# Mutating a minibinder against a DUF402 protein

The target, a DUF402 domain-containing protein from Chloroflexota: MTDFTVYKCDHEGHVVWQYDGVVLERGAHFVCLQATFNGRESDAGFVTFRKGDVFTEWFYTDRWYNVFRIEDGQNRQLKGWYCNITRPAVIEPASVRADDLALDVFVQPDGTVILLDEDEFDALDLPAADYQQAQHAVEAIRQRVTRRTAPFQDIQRP

The starting design, a 65-residue minibinder: MSLRMIFIQFLNFVASNGVSDEDIDEVEERFEDFLEEVKDPDGKDRFKKLREFLKKAYEWLKRKR

Modelled complex:
Amino acid sequence: MTDFTVYKCDHEGHVVWQYDGVVLERGAHFVCLQATFNGRESDAGFVTFRKGDVFTEWFYTDRWYNVFRIEDGQNRQLKGWYCNITRPAVIEPASVRADDLALDVFVQPDGTVILLDEDEFDALDLPAADYQQAQHAVEAIRQRVTRRTAPFQDIQRP
Amino acid sequence: MSLRMIFIQFLNFVASNGVSDEDIDEVEERFEDFLEEVKDPDGKDRFKKLREFLKKAYEWLKRKR
């Protein structure tokens, strides 16, 4: 298994954080990684992370978001999808980077969509085109959730 | 992405590198103090300040090892 590096950048393109993941799949417009949460139990508010939780992460070169599907590491129960609104990813052979635009979407296992950090997003001084793309990205996520299209196929409502 | 989410990822990273629970407790306490200090109404500089905070925290943890 080959390590692959994710660079998390702020809205100005400066790297704020980096971590490694294992490549599961590559497509023409995405990379899919797996990472494991090894820290102590942490409450993020919208979800609680526990040691062993598995993150399946899609980074897209043609969408203004990424998707982190979260499963409990002990019982494999789906916890939801954490989606960061970003500029489209730049994918390289051993790394990926994307600029975070503050806005986040959490999709609960039953398909309920929760918008996070709207006030922070509204306070950013983004170019109008980026602001519009970010808002379109939220709508695109809602549509995929409604239609249960990739990567939201596992939604657990009738 | 929130400041807390990035901090959680930082803690996940340092936990994987053998940092003690006692040292993690100290860094968590410093992070809560940091959150009180970065009450920035427009939110513009807070990720820049977080990057500086994480760099300092990592340097401190490295010296303790």
């Amino acid at each position: 298994m080959t390590d692959f590096t994710v660079y998390k950048c702020d809205h100005e393109g400066h790297v704020v954080w980096q971590y490694d993941g294992v490549v599961l799949e590559r497509g023409a417009h995405f990379v899919c990684l797996q990472a494991t949460f090894n820290g102590r139990e942490s409450d993020a508010g919208f979800v609680t992370f526990r040691k062993g939780d598995v993150f399946t992460e899609w980074f897209y070169t043609d969408r203004w978001y990424n998707v982190f599907r979260i499963e409990d590491g002990q019982n494999r129960q789906l916890k939801g999808w954490y989606c960061n609104i970003t500029r489209p990813a730049v994918i390289e052979p051993a790394s990926v980077r994307a600029d975070d635009l503050a806005l986040d979407v959490f999709v609960q296992p039953d398909g309920t969509v929760i918008l996070l950090d709207e006030d922070e997003f509204d306070a950013l001084d983004l170019p109008a085109a980026d602001y519009q793309q970010a808002q379109h990205a939220v709508e695109a996520i809602r549509q995929r959730v409604t239609r249960r299209t990739a990567p939201f196929q596992d939604i657990q409502r009738p | 992405m929130s400041l807390r989410m990035i901090f959680i990822q930082f803690l996940n990273f340092v936990a994987s590198n053998g940092v003690s629970d006692e040292d993690i407790d100290e860094v968590e306490e410093r992070f809560e103090d940091f959150l009180e200090e970065v009450k920035d109404p427009d939110g513009k500089d807070r990720f820049k300040k977080l990057r500086e905070f994480l760099k300092k925290a990592y340097e401190w943890l490295k010296r303790k090892r």

The binder's first helix lay across an aromatic-rich part of the target, meeting W17, F37 and Y82 on strands and F46 and F49 on loops. Its second helix faced the target's R40, and its third reached target residues D10, V16, W17 and E120.

Each trial mutated the best design so far, called the parent. Nothing was measured in a lab: all structures and binding effects here were computed.

## Trial 1: N12D and I24L

With N12D in the first helix and I24L in the second, predicted affinity increased sharply. Like the asparagine, binder D12 touched the target's F37 and hydrogen-bonded to the backbone of N38 and G39, and it now packed against G39 too. L24 took over the isoleucine's place against target R40, while binder Q9 gained a hydrogen bond to target K8.

Aspartate can accept bonds from backbone NH groups, and leucine favors helices, so either might have helped. Both were carried forward.

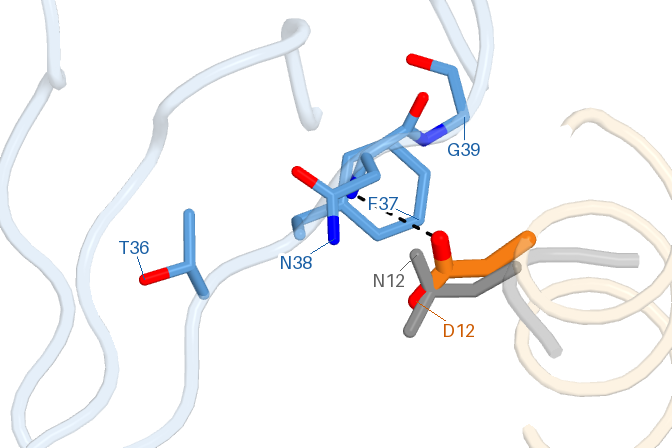
N12D beside target residues T36, F37, N38 and G39, with the old side chain gray, the new one orange and the target blue. Each close-up shows one of several predicted models, with close polar atoms joined by dashes; a bond that most other predictions lack is treated as absent in the text.

## Trial 2: F10E and D25E

Pairing F10E with D25E sent computed binding far down. In the parent, F10 had rested on the target's W17 and D25 had formed a salt bridge with its R40. The variant could not be placed reliably. Swapping a ring for a charge seems the harsher change, but the two were not separated.

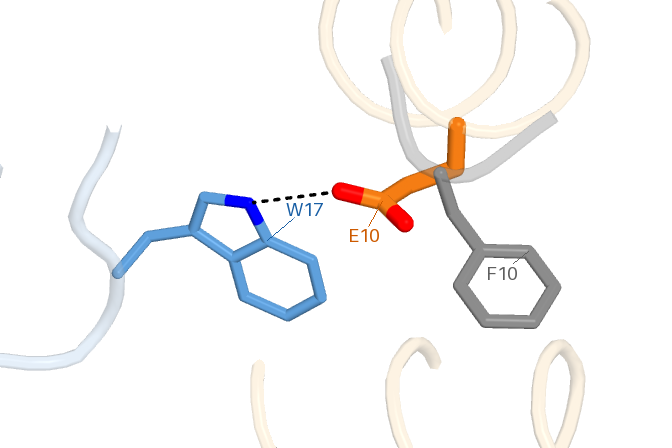
F10E with the target's W17.

## Trial 3: K44S

K44S, in the third helix, was superior by the score. Neither lysine nor serine touched the target consistently, so the contacts do not explain the gain. This design became the parent.

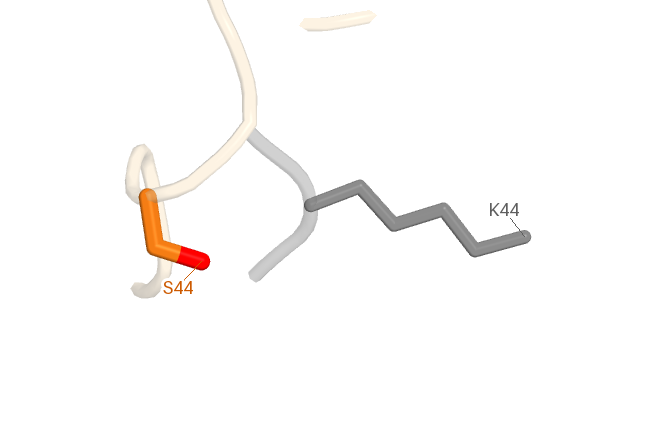
K44S, with the old binder laid onto the new pose and no target residue near enough to draw.

## Trial 4: I6L

Predicted affinity decreased steeply with I6L. The first-helix isoleucine had touched both V16 and W17 of the target, whereas leucine kept only W17, and binder L54 lost its own contact with that ring. Leucine is the same size but branches farther from the backbone, which may have spoiled a close fit.

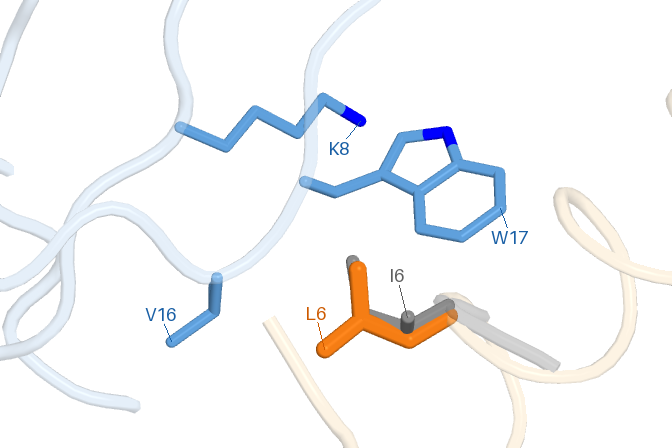
I6L among target residues K8, V16 and W17.

## Trial 5: G43L

Computed binding went up with G43L, at the start of the third helix. Glycine had made no lasting contact, but leucine reached the target's L124, a natural hydrophobic partner. Next door, binder S44 began hydrogen-bonding to target D10 and E12.

These gains apparently outweighed some lost packing at binder R4 and D12, and the approach of binder D42 to the similarly charged target E12. L43 joined D12, L24 and S44 in the parent.

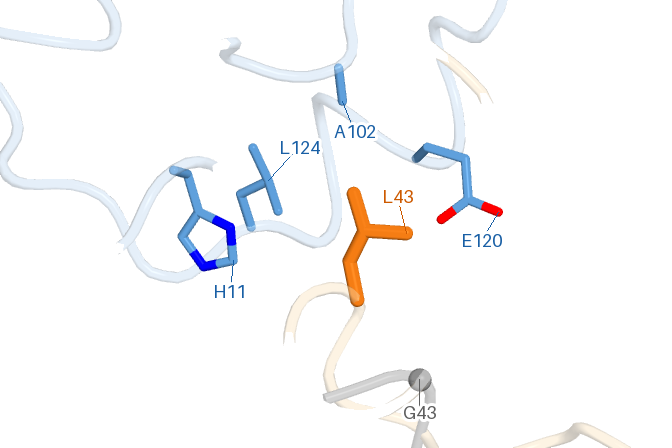
G43L with target residues H11, A102, E120 and L124, the old binder laid onto the new pose.

## Trial 6: M5V

M5V proved far inferior by the score. From the first helix, methionine had reached three target rings: F46, F49 and Y82. Valine missed F49, and the binder's S44 lost its bond to target D10. A long, flexible side chain probably fills this aromatic cluster better than a short, branched one.

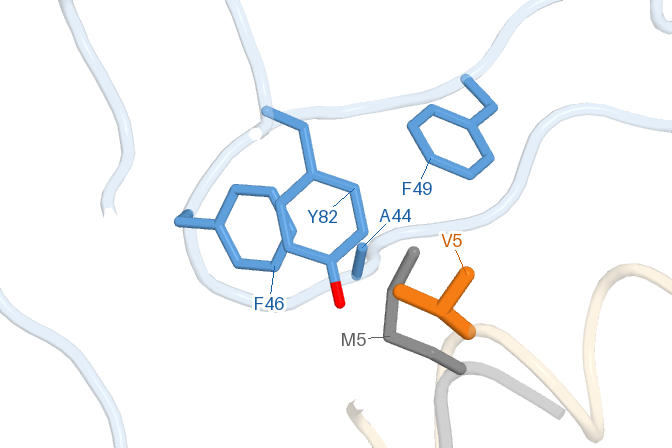
M5V with target residues A44, F46, F49 and Y82.

## Trial 7: F47Y

Adding a hydroxyl to the third helix through F47Y brought a large decrease in predicted affinity. Either ring lay against the target's D10 and V16, but binder M1 lost its packing with target V16 and D100 and its backbone bond to N84. The hydroxyl may have crowded the neighboring N-terminus.

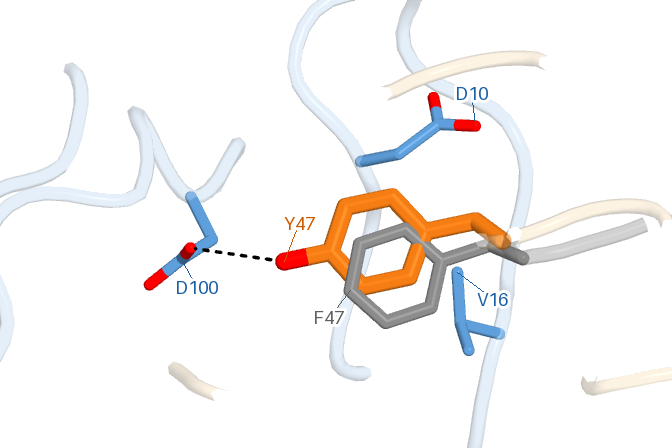
F47Y near target residues D10, V16 and D100.

## Trial 8: I8Q

After I8Q, computed binding went down heavily. This first-helix isoleucine had nestled among the target's F37, S42, A44 and F49, and with glutamine there was no trustworthy bound structure. Burying an amide without hydrogen-bond partners is costly, a plausible problem in this largely nonpolar pocket.

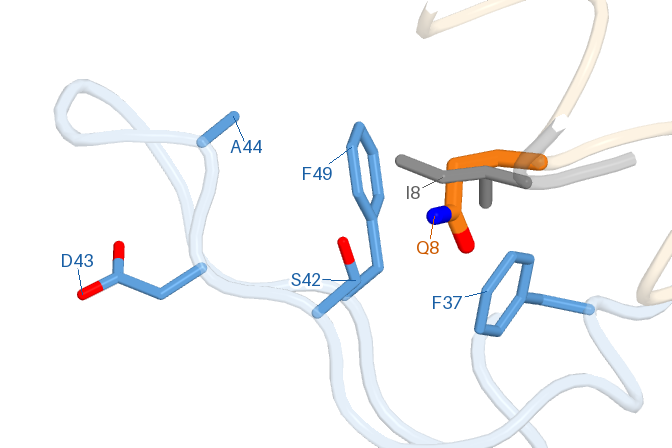
I8Q amid target residues F37, S42, D43, A44 and F49.

## Trial 9: S2G

S2G, in the N-terminal loop, left the design much inferior by the score. Serine had only grazed the target's D117, and glycine brushed Y82, D104 and E120 as well. Binder M1, however, lost contact with target V16 and its backbone bond to N84. Glycine's flexibility may have loosened the terminus.

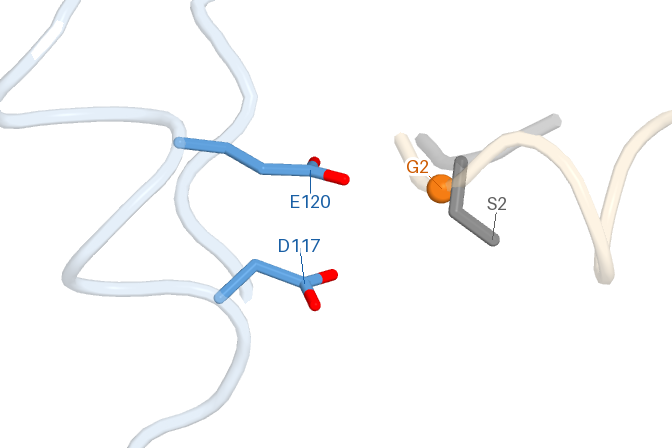
S2G beside the target's D117 and E120.

## Trial 10: D12T

With D12T, predicted affinity decreased by a wide margin. The aspartate's bonds to the backbone of target N38 and G39 disappeared, and threonine settled against target A35 and T36 instead of F37. Binder I6 also left target W17, suggesting that the helix had shifted. Threonine presumably could not reproduce the bonding geometry of aspartate or asparagine.

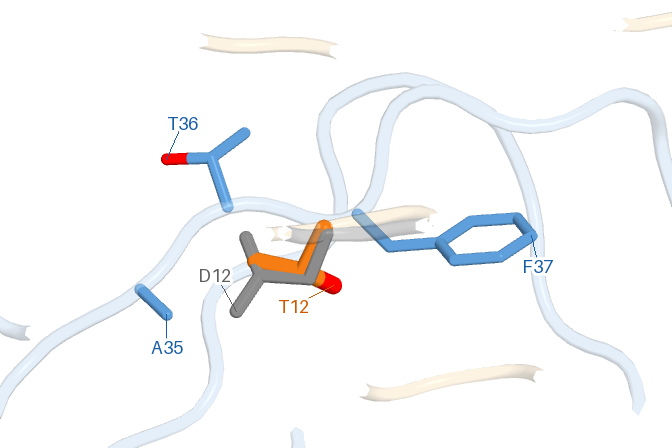
D12T with target residues A35, T36 and F37, the old binder laid onto the new pose.

## Trial 11: Q9M and F47Y

Computed binding went down when Q9M was combined with F47Y. In the first helix, methionine gave up glutamine's hydrogen bond to target K8, kept its contact with W17 and added Y19. Binder Y47 still lay on target D10 and V16, and binder M1 lost the same contacts as in trial 7. The decline was smaller than for F47Y alone, so the added aromatic contact may have partly compensated.

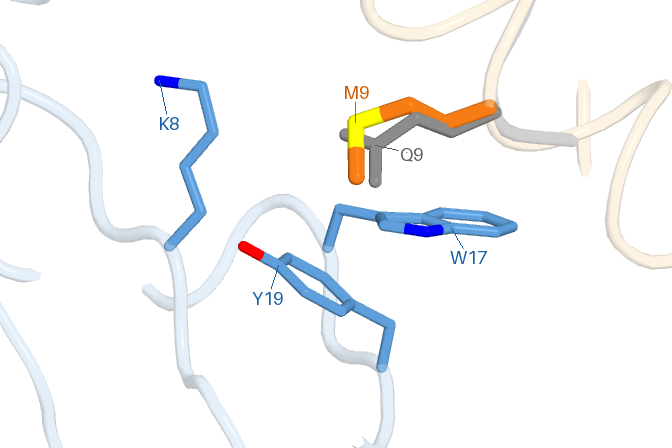
Q9M with target residues K8, W17 and Y19.

## Trial 12: E28M

The second-helix mutation E28M was markedly inferior by the score. Glutamate had formed a salt bridge with the target's R40, while methionine found no stable partner. The charge pair probably mattered, even with another binder acid, D25, close by.

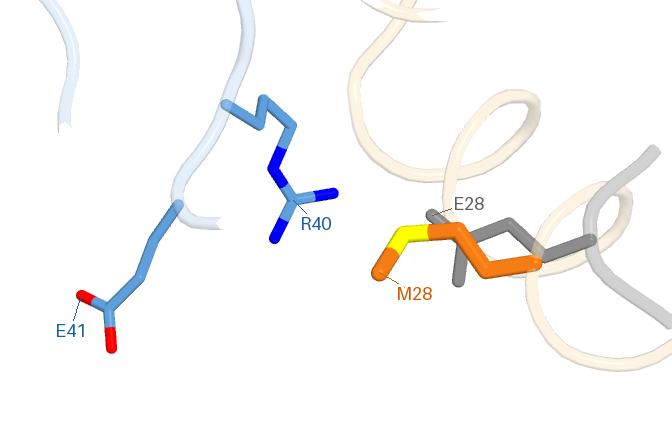
E28M near the target's R40 and E41.

## Trial 13: S2G and Q9M

Together, S2G and Q9M decreased predicted affinity. Binder G2 only skimmed target D104 and D117, and M9 packed against target K8, W17 and Y19 but lacked glutamine's hydrogen bond. Binder M1 again shed contacts. S2G alone had cost more, a second hint that M9 could offset damage, though Q9M was not tried by itself.

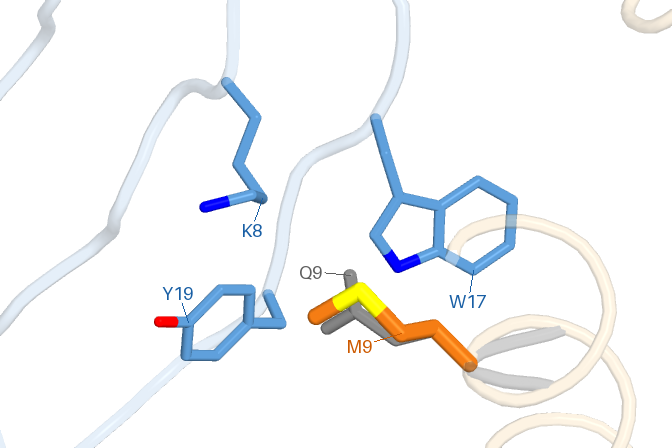
Q9M alongside the target's K8, W17 and Y19.

## Trial 14: S44K

Restoring the original lysine with S44K drove computed binding sharply down. In the parent, serine hydrogen-bonded to the target's D10, E12 and H14, and with lysine the model found no convincing complex.

Lysine might seem suited to an acidic loop, and it had been tolerated beside binder G43. With L43 present, this position apparently sat too close to the loop for so long a side chain.

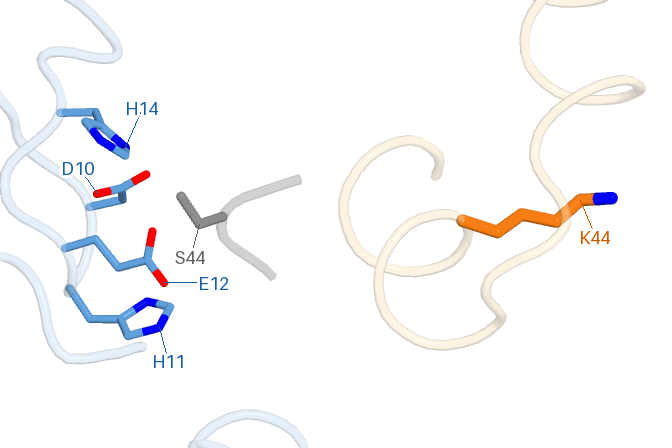
S44K with target residues D10, H11, E12 and H14, the variant laid onto the earlier design's pose.

## Trial 15: F10L

F10L produced a large decrease in predicted affinity. Leucine still touched the target's W17, but binder M1 lost several contacts, and new ones elsewhere, including a salt bridge from binder R51 to target D10, did not make up the difference. Phenylalanine's broad, flat ring may seat the helix against tryptophan better than leucine can.

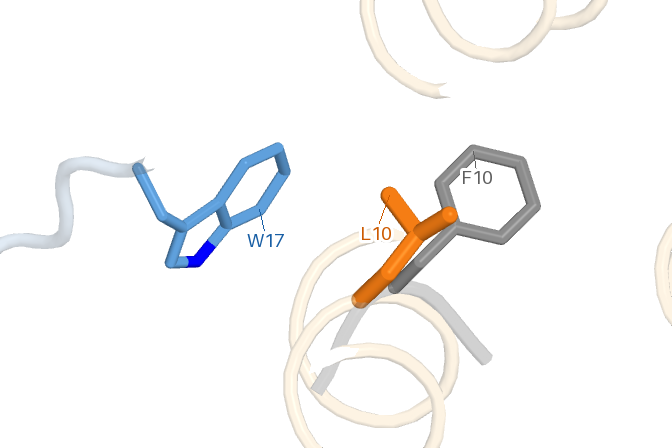
F10L next to the target's W17.

## Trial 16: D12E

By the score, D12E was far inferior to the parent. The binding mode became uncertain, although glutamate kept the charge of the aspartate that had bonded to the backbone of target N38 and G39. One extra methylene probably overshot that loop. Together with D12T, this suggests that length and shape mattered here, beyond polarity alone.

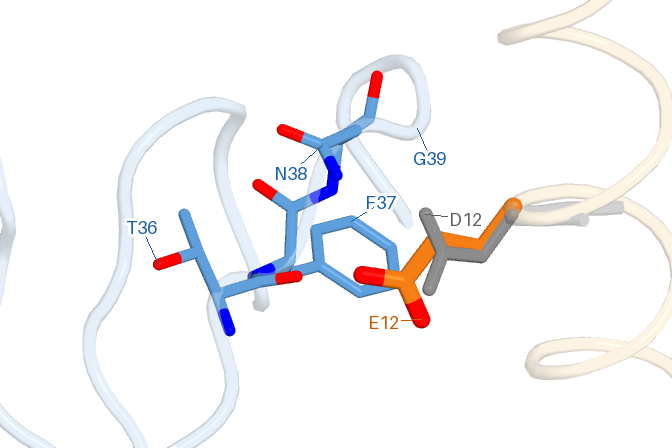
D12E with target residues T36, F37, N38 and G39, the variant laid onto the earlier design's pose.

## Trial 17: S2G and I6L

Computed binding went a long way down with S2G plus I6L. Binder G2 gained a backbone hydrogen bond to target D117, but L6 left target W17 and only grazed V16. Binder Q9 also lost its bond to target K8. Each mutation had been costly alone, and the new bond did not rescue the pair.

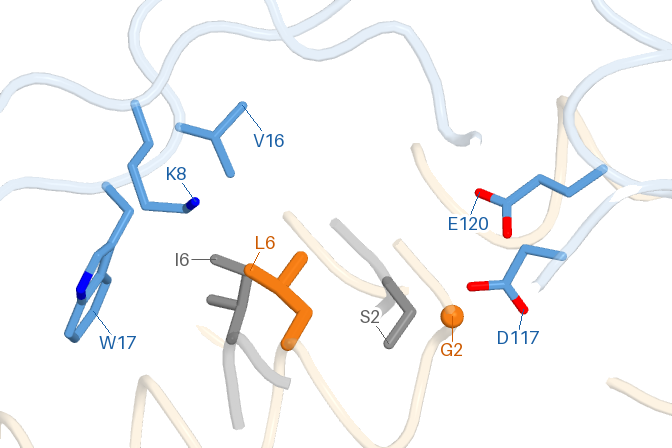
I6L and S2G with target residues K8, V16, W17, D117 and E120.

## Trial 18: L24E

Predicted affinity decreased greatly with L24E. Leucine had leaned on the target's R40, and the glutamate variant yielded no dependable pose, despite offering an opposite charge. Arginine also has a nonpolar stem, which isoleucine or leucine could cover. Another acid among binder D21, D25 and E28 may also have crowded like charges together.

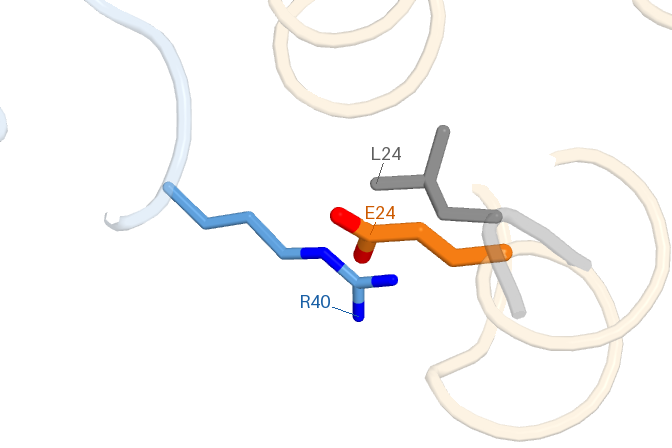
L24E with the target's R40, the variant laid onto the earlier design's pose.

## The final design

The best design overall came from trial 5 and carried N12D, I24L, G43L and K44S. It was far superior to the start by the score, and its interface was modelled with confidence.

Its sequence: MSLRMIFIQFLDFVASNGVSDEDLDEVEERFEDFLEEVKDPDLSDRFKKLREFLKKAYEWLKRKR

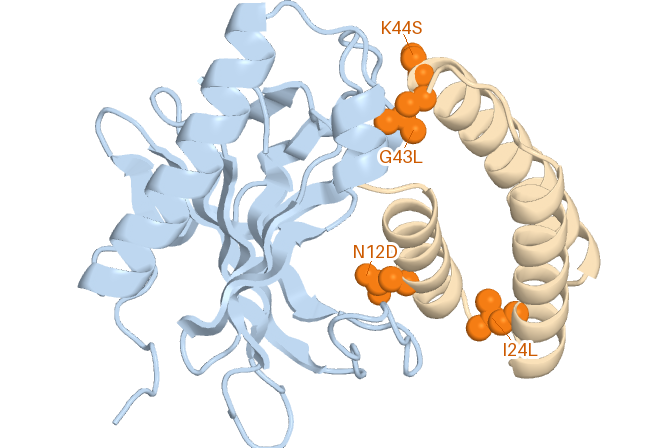
The final complex, with the target pale blue, the binder pale orange and side chains that differ from the start as orange spheres.

## What this target wants

The predictions favored a closely fitted hydrophobic face on the binder's first helix: a long M5 in the target's aromatic cluster, a nonpolar I8 by target F37 and F49, and a branched I6 and aromatic F10 against target W17. At binder position 12, they favored a short aspartate or asparagine bonding to the backbone of target N38 and G39.

Around the target's R40, the preferred arrangement mixed acids, notably binder E28, with a hydrophobic residue at binder position 24. The third helix did best with leucine at 43 reaching target L124, a small serine at 44 bonding to the target's D10 loop, and phenylalanine at 47. Binder M1 was never mutated, but its contacts dwindled in many inferior variants, which suggests keeping it seated.

The predictions argued against glycine at binder position 2, polar replacements at 8 or 24, and lysine at 44 beside L43. They also warned against assuming that similar residues are interchangeable: I6L, F10L, D12E and F47Y each carried a large computed cost.